# Substitutions in a minibinder against Endoribonuclease L-PSP

The target is Endoribonuclease L-PSP.

Target sequence: MERTAINPVTWSTEMGFNQGELVSGHTRTLFVSGQTAMSPEGRPQHADDMAAQLALSLDNLEAVLAGADMSLENLVRLNVYTTDVDALFPHYGELAARLAAAKAAPATTMLGVTRLAIPTLLVELEATAVA

Starting binder sequence: GEEERERRLRKSMRGFRESFLKLADVDREKAERMLRILAEFEAELYPGEYRRRFLRFAEELLEEIRRR

Folding the sequences together gives this model.
């Protein structure tokens, strides 16, 4: 498998993501459903706590990846959906720290949305991983 | 209003401090470069004195990260 970062401009690499990720010669593609601050029993956690919801969403993402014998290292695409971009942005360093520790720089989109499917959830992570 | 703007500024500063110190523990150089960029973006949310306060906070945080 080869992964090539595509950066006709470089401002995003300092923010921890590549403008594009070109992948070739991989044999497995994992599409990860949106991960949120849900307990294993399917109960939303950490109402009104953006930082804790982001941390748990990342934990849940890693658990799905581990189920495929993958880790954050395998991420090539990350979508971040939030009900409040301004409330999420100060916690970007947490996301960046987890990705940097895994040496991952997926192509990333962050968007504000009117709401998530479950009303108390504030952030949702959608991802694609390859191996 | 002013009370809500003050509350948002303080919450933002706490979040930036906590999250970027975590990043600095993993990669200090990346934390410095990324904070410099994201602080400029965040400062655009604030007018006047609030913007100056946020930027001063960001410079102080950058200095703290450099000392690690």
């Amino acid at each position: 498998m080869e992964r090539t970062a595509i950066n006709p401009v470089t401002w995003s690499t300092e923010m921890g993501f590549n403008q594009g990720e070109l992948v070739s010669g991989h044999t497995r593609t994992l599409f990860v459903s949106g991960q949120t601050a849900m307990s294993p029993e399917g109960r939303p956690q950490h109402a009104d706590d953006m930082a804790a919801q982001l941390a748990l969403s990342l934990d849940n993402l890693e658990a799905v990846l581990a189920g495929a014998d993958m880790s954050l290292e395998n991420l090539v695409r990350l979508n971040v959906y939030t009900t409040d971009v301004d409330a999420l942005f100060p916690h970007y360093g947490e996301l960046a720290a987890r990705l940097a520790a895994a040496k991952a720089a997926p192509a990333t989109t962050m968007l504000g949305v009117t709401r998530l499917a479950i009303p108390t959830l504030l952030v949702e992570l959608e991802a694609t991983a390859v191996a | 209003g002013e009370e809500e703007r003050e509350r948002r500024l303080r919450k933002s500063m706490r979040g930036f401090r906590e999250s970027f110190l975590k990043l600095a523990d993993v990669d200090r150089e990346k934390a410095e470069r990324m904070l410099r960029i994201l602080a400029e973006f965040e400062a655009e949310l604030y007018p006047g004195e609030y913007r100056r306060r946020f930027l001063r906070f960001a410079e102080e945080l950058l200095e703290e990260i450099r000392r690690r």

Every structure here is predicted, and every binding outcome is inferred from those structures rather than measured.

## F16Y+S19Q

In the binder's first helix, F16 lies against target F89 and P90, with a backbone hydrogen bond to P90. Binder S19 hydrogen-bonds to the target backbone at P90 and G93 and touches H91, G93 and E94. What's the verdict on F16Y+S19Q?

Result: Unfavourable, with much weaker predicted binding, so the starting design remains the parent sequence. The mutant cannot be placed reliably on the target. Both side chains grow, which may crowd a close fit, but their effects cannot be separated here.

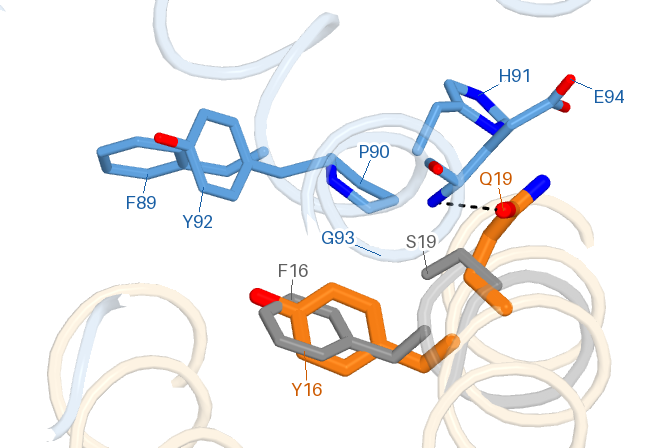
F16Y and S19Q beside target residues F89 through E94, with old side chains in gray, new ones in orange and target residues in blue. The close-ups each come from a single predicted structure, whose polar contacts are dashed; the text follows the consensus of the predictions, so the two can differ.

## R8K+L23V+R33M

On binder helix 1, R8 forms a salt bridge with target D86, and L23 covers target A96 and A97. On helix 2, R33 touches target E14. Which bin does R8K+L23V+R33M belong in: stronger binder, weaker binder or no change?

Result: A much weaker binder, by prediction, and the parent sequence stays. K8 keeps the salt bridge and M33 still meets target E14. V23 touches target G93 and A97 but not A96, and binder S19 loses touch with target E94. The shorter valine is a plausible cause, though it is not tested alone.

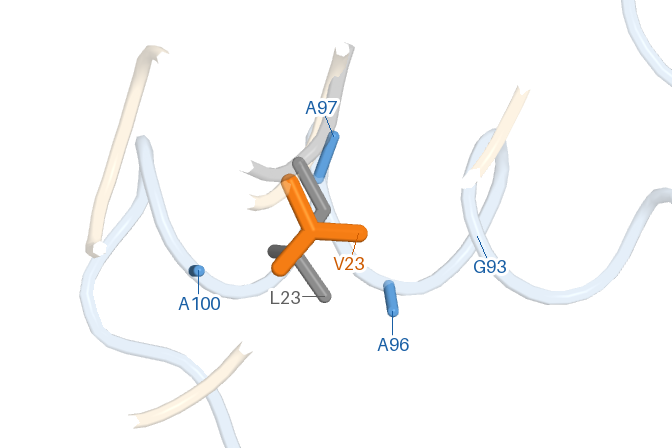
L23V with target G93, A96, A97 and A100.

## I37L

I37, on binder helix 2, rests against target E14 and M15. Does I37L reduce binding to the target?

Result: No, predicted binding holds, and the substitution is not adopted. Leucine keeps the contact with target M15 and gives up E14, which suggests that covering the nonpolar methionine is this position's more useful job.

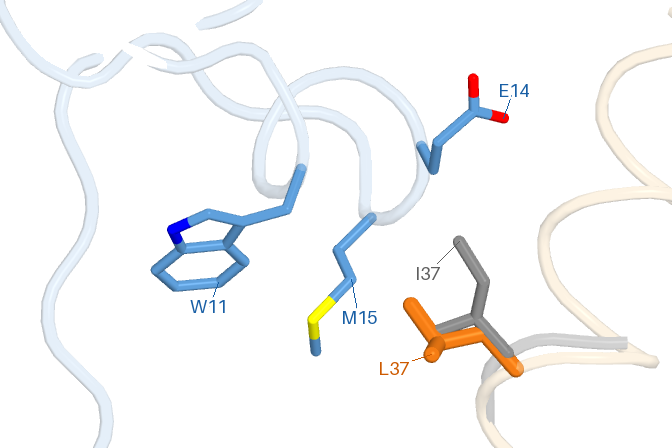
I37L near target W11, E14 and M15.

## L35F+Y50F

Neither L35, on binder helix 2, nor Y50, on helix 3, makes lasting contact with the target. What would you expect L35F+Y50F to do to the strength of binding, if anything?

Result: Strengthen it, according to the prediction, and both substitutions enter the parent sequence. Neither phenylalanine settles against the target, and binder F41 loses its contact with target F89, so the contacts do not explain the gain. Better packing within the binder is one possibility.

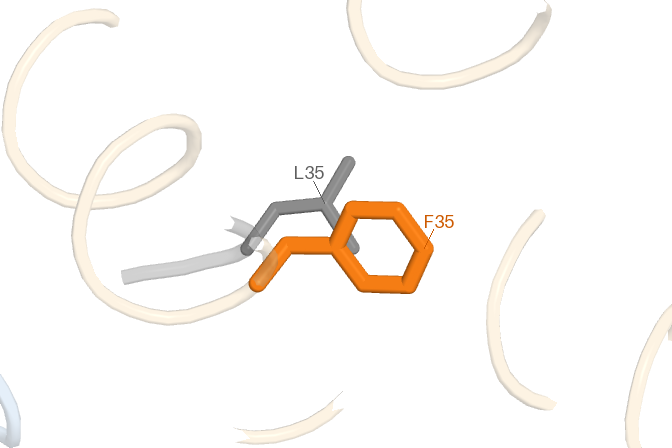
L35F, with no target residue near enough to be drawn.

## K11I+L23I+K30R

On binder helix 1, K11 only grazes target D48, while L23 now lies against target G93, A96 and A97. K30, on helix 2, just reaches target A100. What's the verdict on K11I+L23I+K30R?

Result: Unfavourable, with a large predicted loss and no dependable model of the complex. The parent sequence stands. Isoleucine, like valine earlier, branches close to the backbone and may fit position 23 poorly, but the other substitutions could also be responsible.

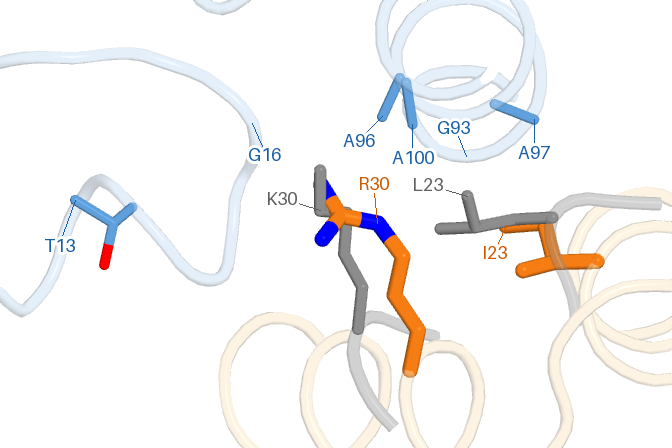
L23I and K30R with target T13, G16, G93, A96, A97 and A100.

## M34L

From binder helix 2, M34 reaches target M15, Y92 and A96. Would you file M34L under stronger binder, weaker binder or no change?

Result: No real change is predicted, and methionine stays. Leucine still meets target M15 and Y92, though no longer A96. It apparently preserves enough of this hydrophobic contact.

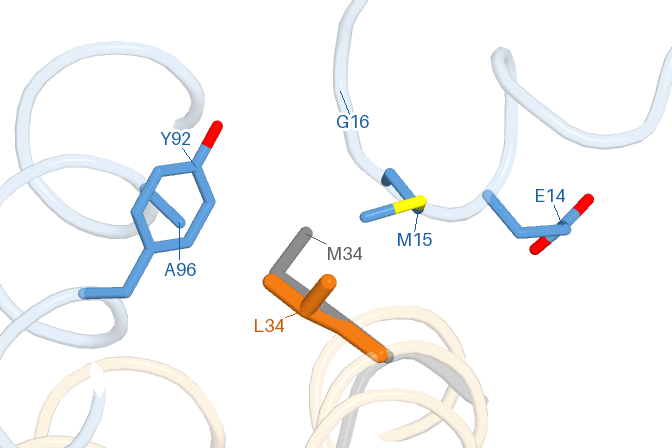
M34L among target E14, M15, G16, Y92 and A96.

## I37L on the F35 and F50 background

In the current parent sequence, binder I37 still touches target E14 and M15. Does I37L reduce binding in this setting?

Result: No, modelled binding is about the same, and isoleucine is retained. Leucine again touches only target M15, so the phenylalanines at binder positions 35 and 50 do not seem to alter this site's tolerance.

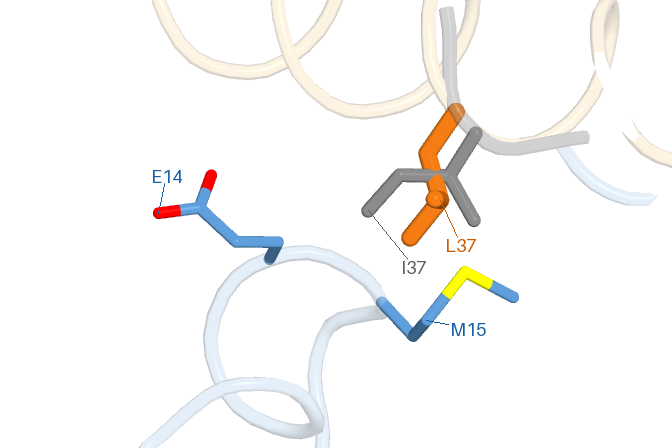
I37L beside target E14 and M15.

## G15A+I37M+L38Q

G15, on binder helix 1, brushes target P90 and H91. On helix 2, I37 meets target E14 and M15, and L38 sits against target M15, F89 and Y92. What effect, if any, would you expect from G15A+I37M+L38Q?

Result: Binding is expected to weaken, so none is carried forward. Binder A15 sits more firmly against target P90 and H91, and M37 adds target W11. Binder M34 gains a backbone hydrogen bond to target E14 and a contact with G16. However, Q38 retains only target F89, and the hydrogen bonds from binder F16 to target P90 and from binder S19 to target G93 disappear. A polar amide in a hydrophobic patch may cost more than the new contacts return, although L38Q is not isolated.

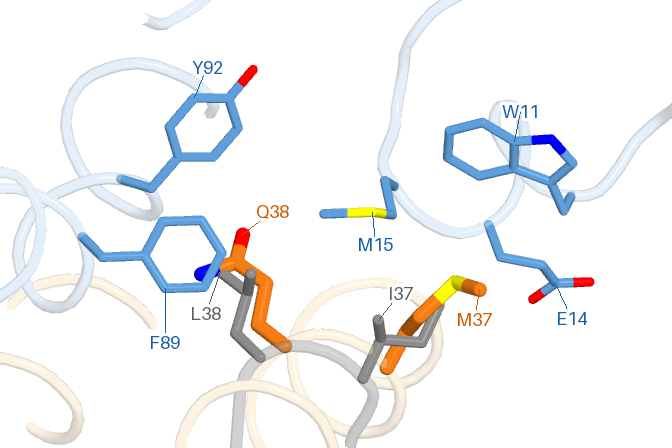
I37M and L38Q with target W11, E14, M15, F89 and Y92.

## R33H

R33, on binder helix 2, lies alongside target E14. What's the verdict on R33H?

Result: Neutral. Predicted binding is essentially unchanged, and the parent sequence keeps arginine. Histidine also touches target E14, and since it is mostly uncharged at neutral pH, a full positive charge seems dispensable here.

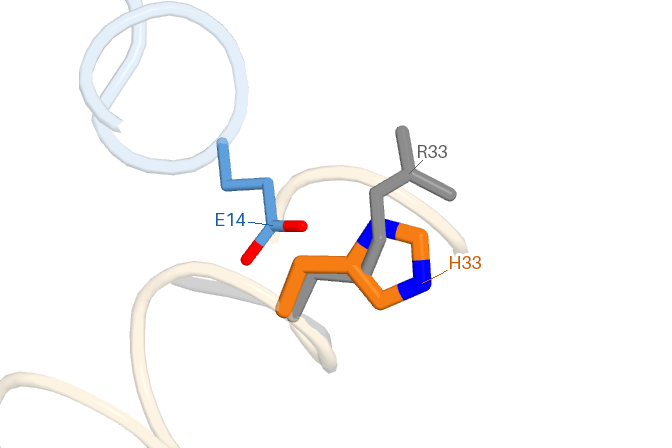
R33H next to target E14.

## S12V+L45E

S12, on binder helix 1, makes glancing contact with target P90, and L45, on helix 2, leans on target D86. Where does S12V+L45E go: stronger binder, weaker binder or no change?

Result: A weaker predicted binder, which is set aside. V12 makes fuller contact with target P90, but E45 brings a negative charge close to target D86. Repulsion between the carboxylates is the likely problem, though a cost from valine cannot be excluded.

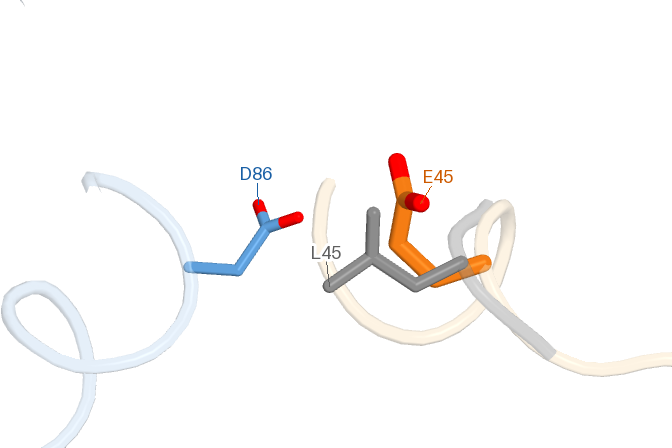
L45E next to target D86.

## F20Q

F20, on binder helix 1, lies over target G93. Does F20Q reduce binding to the target?

Result: Yes, it reduces predicted binding, and phenylalanine stays. Glutamine scarcely reaches target G93, and binder S19 loses its hydrogen bond to that residue, although binder K30 gains firmer contact with target A100. Glycine leaves the surface of a helix exposed, and a broad aromatic ring probably covers it better than a flexible polar chain.

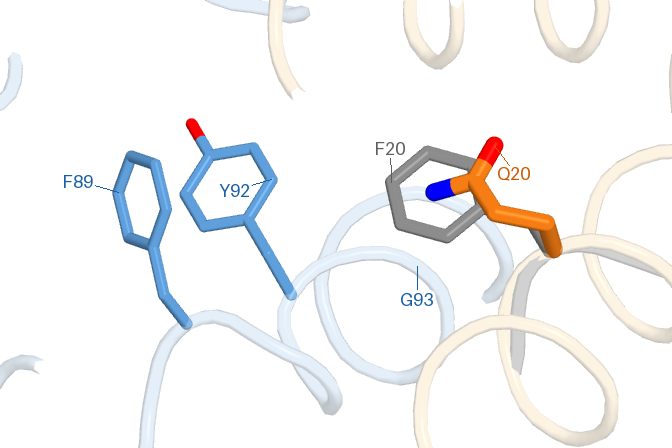
F20Q with target F89, Y92 and G93.

## S19N

Binder S19, on helix 1, hydrogen-bonds to the backbone of target P90 and G93 while nestling against H91, G93 and E94. What would you expect S19N to do to binding, if anything?

Result: Weaken it greatly, by prediction, so serine is kept. No reliable bound arrangement emerges. Asparagine can also form hydrogen bonds, so polarity alone seems insufficient: the site probably needs serine's small size and the short reach of its hydroxyl. That reading also fits the earlier mutant containing S19Q.

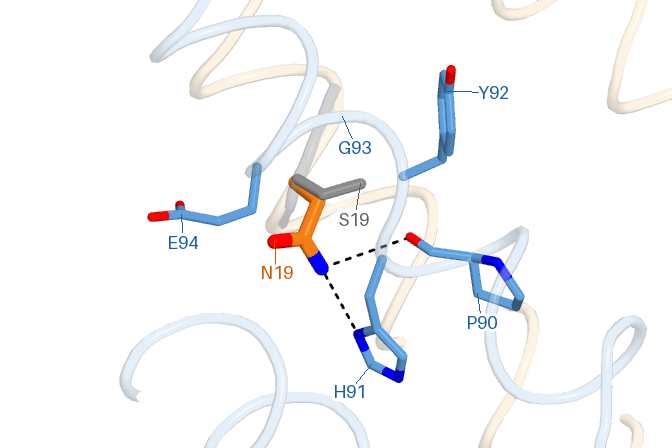
S19N beside target P90, H91, Y92, G93 and E94.

## L38A

L38, on binder helix 2, contacts the hydrophobic cluster of target M15, F89 and Y92. What's the verdict on L38A?

Result: Favourable: predicted binding improves, and L38A joins the parent sequence. Alanine itself touches only target F89, but binder F41 regains contact with F89 and binder K30 settles against target A100. A smaller side chain may let the whole helix seat better. Glutamine, tried here earlier, adds polarity without freeing comparable room.

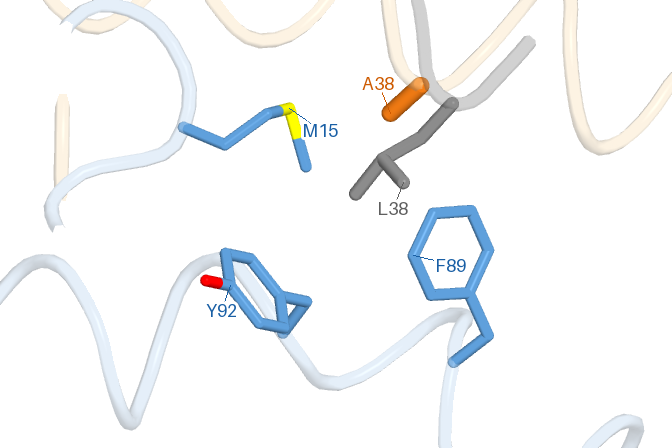
L38A facing target M15, F89 and Y92.

## L23Q

L23, on binder helix 1, covers target A96 and A97. Does L23Q sort as a stronger binder, a weaker binder or no change?

Result: A far weaker binder in the prediction, with no trustworthy placement on the target. Leucine remains. The methyl groups of those alanines offer an amide no hydrogen-bonding partner, which may explain the loss. Together with the valine and isoleucine mutants, this suggests that both leucine's nonpolar character and its shape matter.

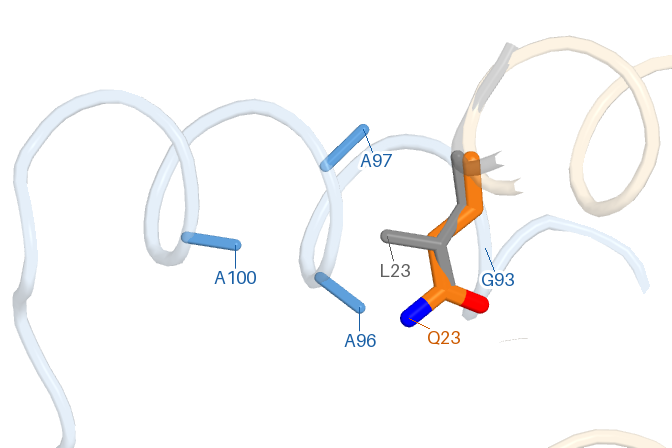
L23Q with target G93, A96, A97 and A100.

## S12A+E18S+I37L

On binder helix 1, S12 now rests on target P90, while E18 has no persistent target partner. On helix 2, I37 touches target E14 and M15. Does S12A+E18S+I37L reduce binding?

Result: No, it increases predicted binding, and this mutant becomes the parent sequence. A12 stays against target P90, S18 still lacks a steady partner, and L37 keeps only target M15. I37L alone is neutral in earlier backgrounds, which points toward the other substitutions or the combination. Alanine favours helices and suits a nonpolar proline ring, but the contacts do not settle the credit.

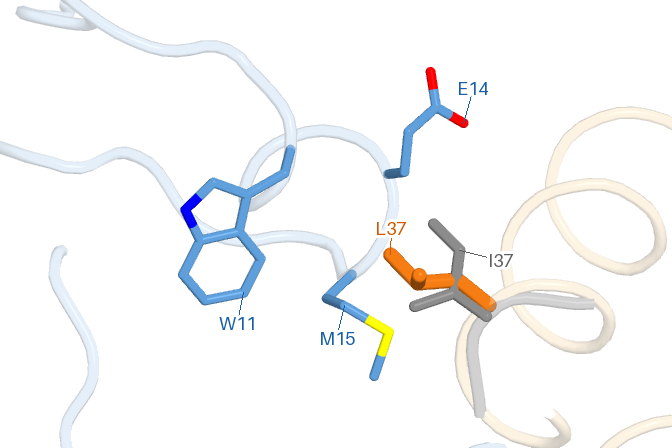
I37L with target W11, E14 and M15.

## R8E+K30Q+M34L

R8, on binder helix 1, now forms its salt bridge with target D84. On helix 2, K30 touches target A100, and M34 meets target E14, M15, Y92 and A96. How would you expect R8E+K30Q+M34L to affect binding, if at all?

Result: A large weakening is predicted, and the parent sequence is unchanged. E8 loses the salt bridge, Q30 only skims target M15, G16, A96 and A100, and L34 keeps just target M15 and Y92. Since M34L alone is tolerated in an earlier background, suspicion falls on the charge reversal near the target's aspartates, perhaps compounded by K30Q.

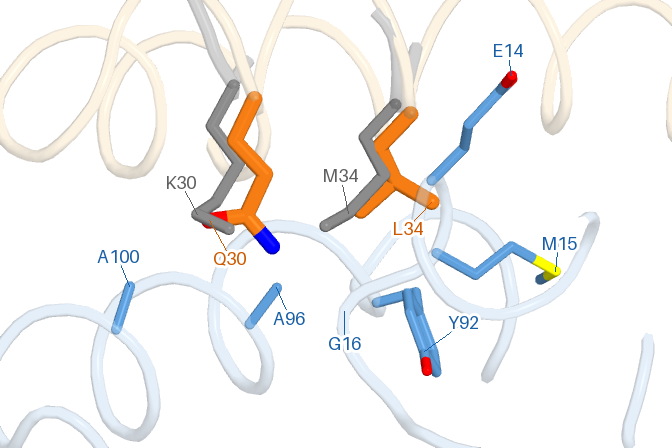
K30Q and M34L among target E14, M15, G16, Y92, A96 and A100.

## F16Q+S19H+K30Y

On binder helix 1, F16 contacts target F89 and P90, and both it and S19 hydrogen-bond to the target backbone. K30, on helix 2, meets target A100. What's the verdict on F16Q+S19H+K30Y?

Result: Unfavourable, with far weaker computed binding, and the mutant is dropped. Its position on the target is too uncertain to assign contacts. Given S19N, a bulky histidine at position 19 could be enough to explain this, though the other substitutions may contribute.

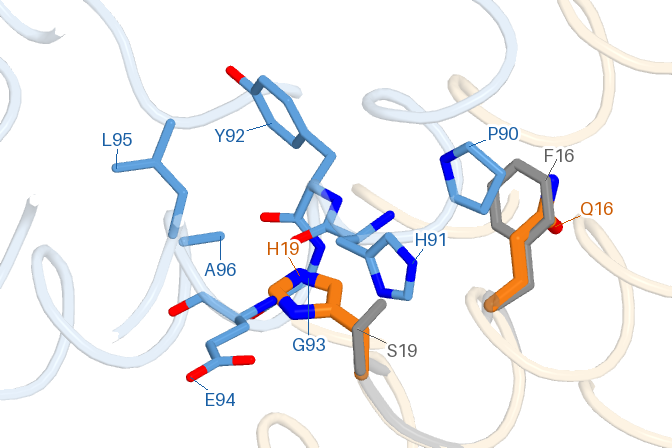
F16Q and S19H, laid onto the parent sequence's pose, with target residues P90 through A96.

## R5K+R14E+F41M

R5 and R14, on binder helix 1, do not engage the target consistently. F41, on helix 2, touches target W11, M15 and F89. Which bin fits R5K+R14E+F41M: stronger binder, weaker binder or no change?

Result: No appreciable change in predicted binding, so the parent sequence stays. K5 and E14 on the binder find no stable partners, and M41 keeps target M15 and F89 while losing W11. A flexible hydrophobic chain seems able to stand in for the ring.

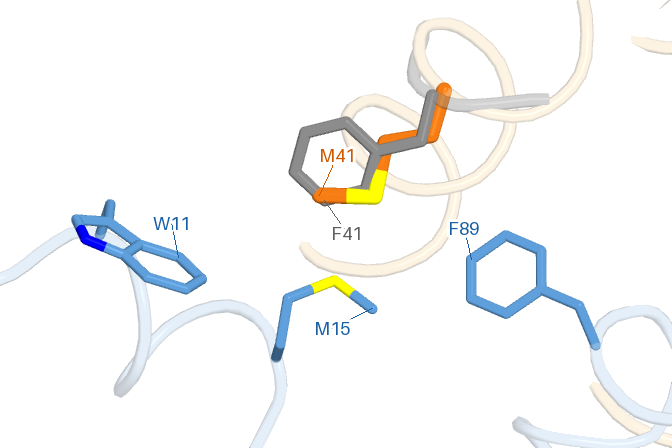
F41M facing target W11, M15 and F89.

## R5K+F41M

Binder R14 is left in place this time. Binder R5 has no regular target contact, and F41 lies against target W11, M15 and F89. Does R5K+F41M reduce binding?

Result: No, computed binding holds, and neither substitution is kept. M41 again touches target M15 and F89. Comparison with the previous mutant suggests that R14E matters little, as might be expected for a charge outside the interface.

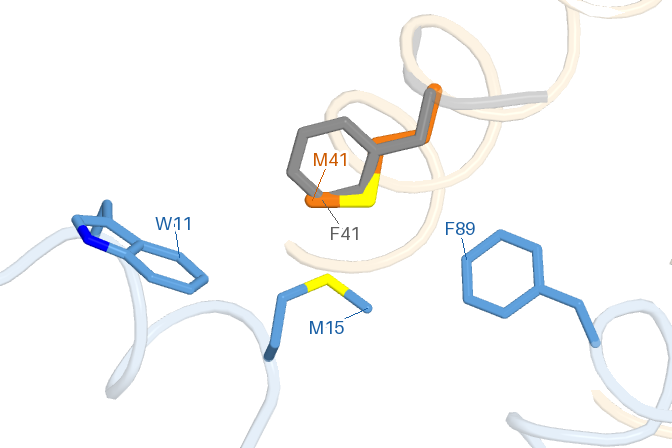
F41M beside target W11, M15 and F89.

## The final design

The best design carries S12A+E18S+L35F+I37L+L38A+Y50F and is predicted to bind far better than the starting sequence.

Final binder sequence: GEEERERRLRKAMRGFRSSFLKLADVDREKAERMFRLAAEFEAELYPGEFRRRFLRFAEELLEEIRRR

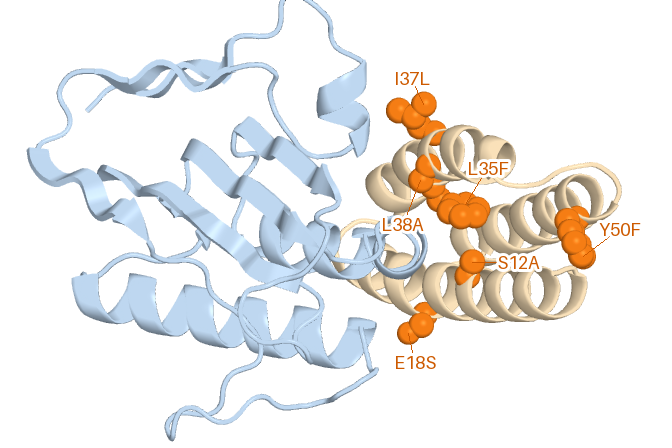
The whole final complex, with the target in pale blue, the binder in pale orange and side chains that differ from the start as orange spheres.

## What does this target want from a binder?

The predictions favour a first helix fitted closely to the target from F89 to A97. The clearest requirements are a small serine at binder position 19 to hydrogen-bond with the target backbone, a phenylalanine at 20 over target G93, and a leucine at 23 against target A96 and A97. Binder F16 also looks worth keeping, although it is only ever changed together with S19.

On the second helix, they favour nonpolar side chains around target M15, F89 and Y92. Methionine or leucine serves at binder position 34, isoleucine or leucine at 37, and phenylalanine or methionine at 41, while 38 does better with alanine than with leucine. The binder's F35 and F50 help as a pair, and A12, S18 and L37 as a group, with no individual credit established.

Around the edges, the final model pairs binder R8, K22 and R33 with target D84, E94 and E14, respectively. Of these binder positions, 33 tolerates histidine and 22 is untested. The predictions argue against enlarging S19 or putting glutamine at 20 or 23. Less directly, through combined substitutions, they also disfavour valine or isoleucine at 23, glutamine at 38, and acidic residues at 8 or 45, near target D84 and D86.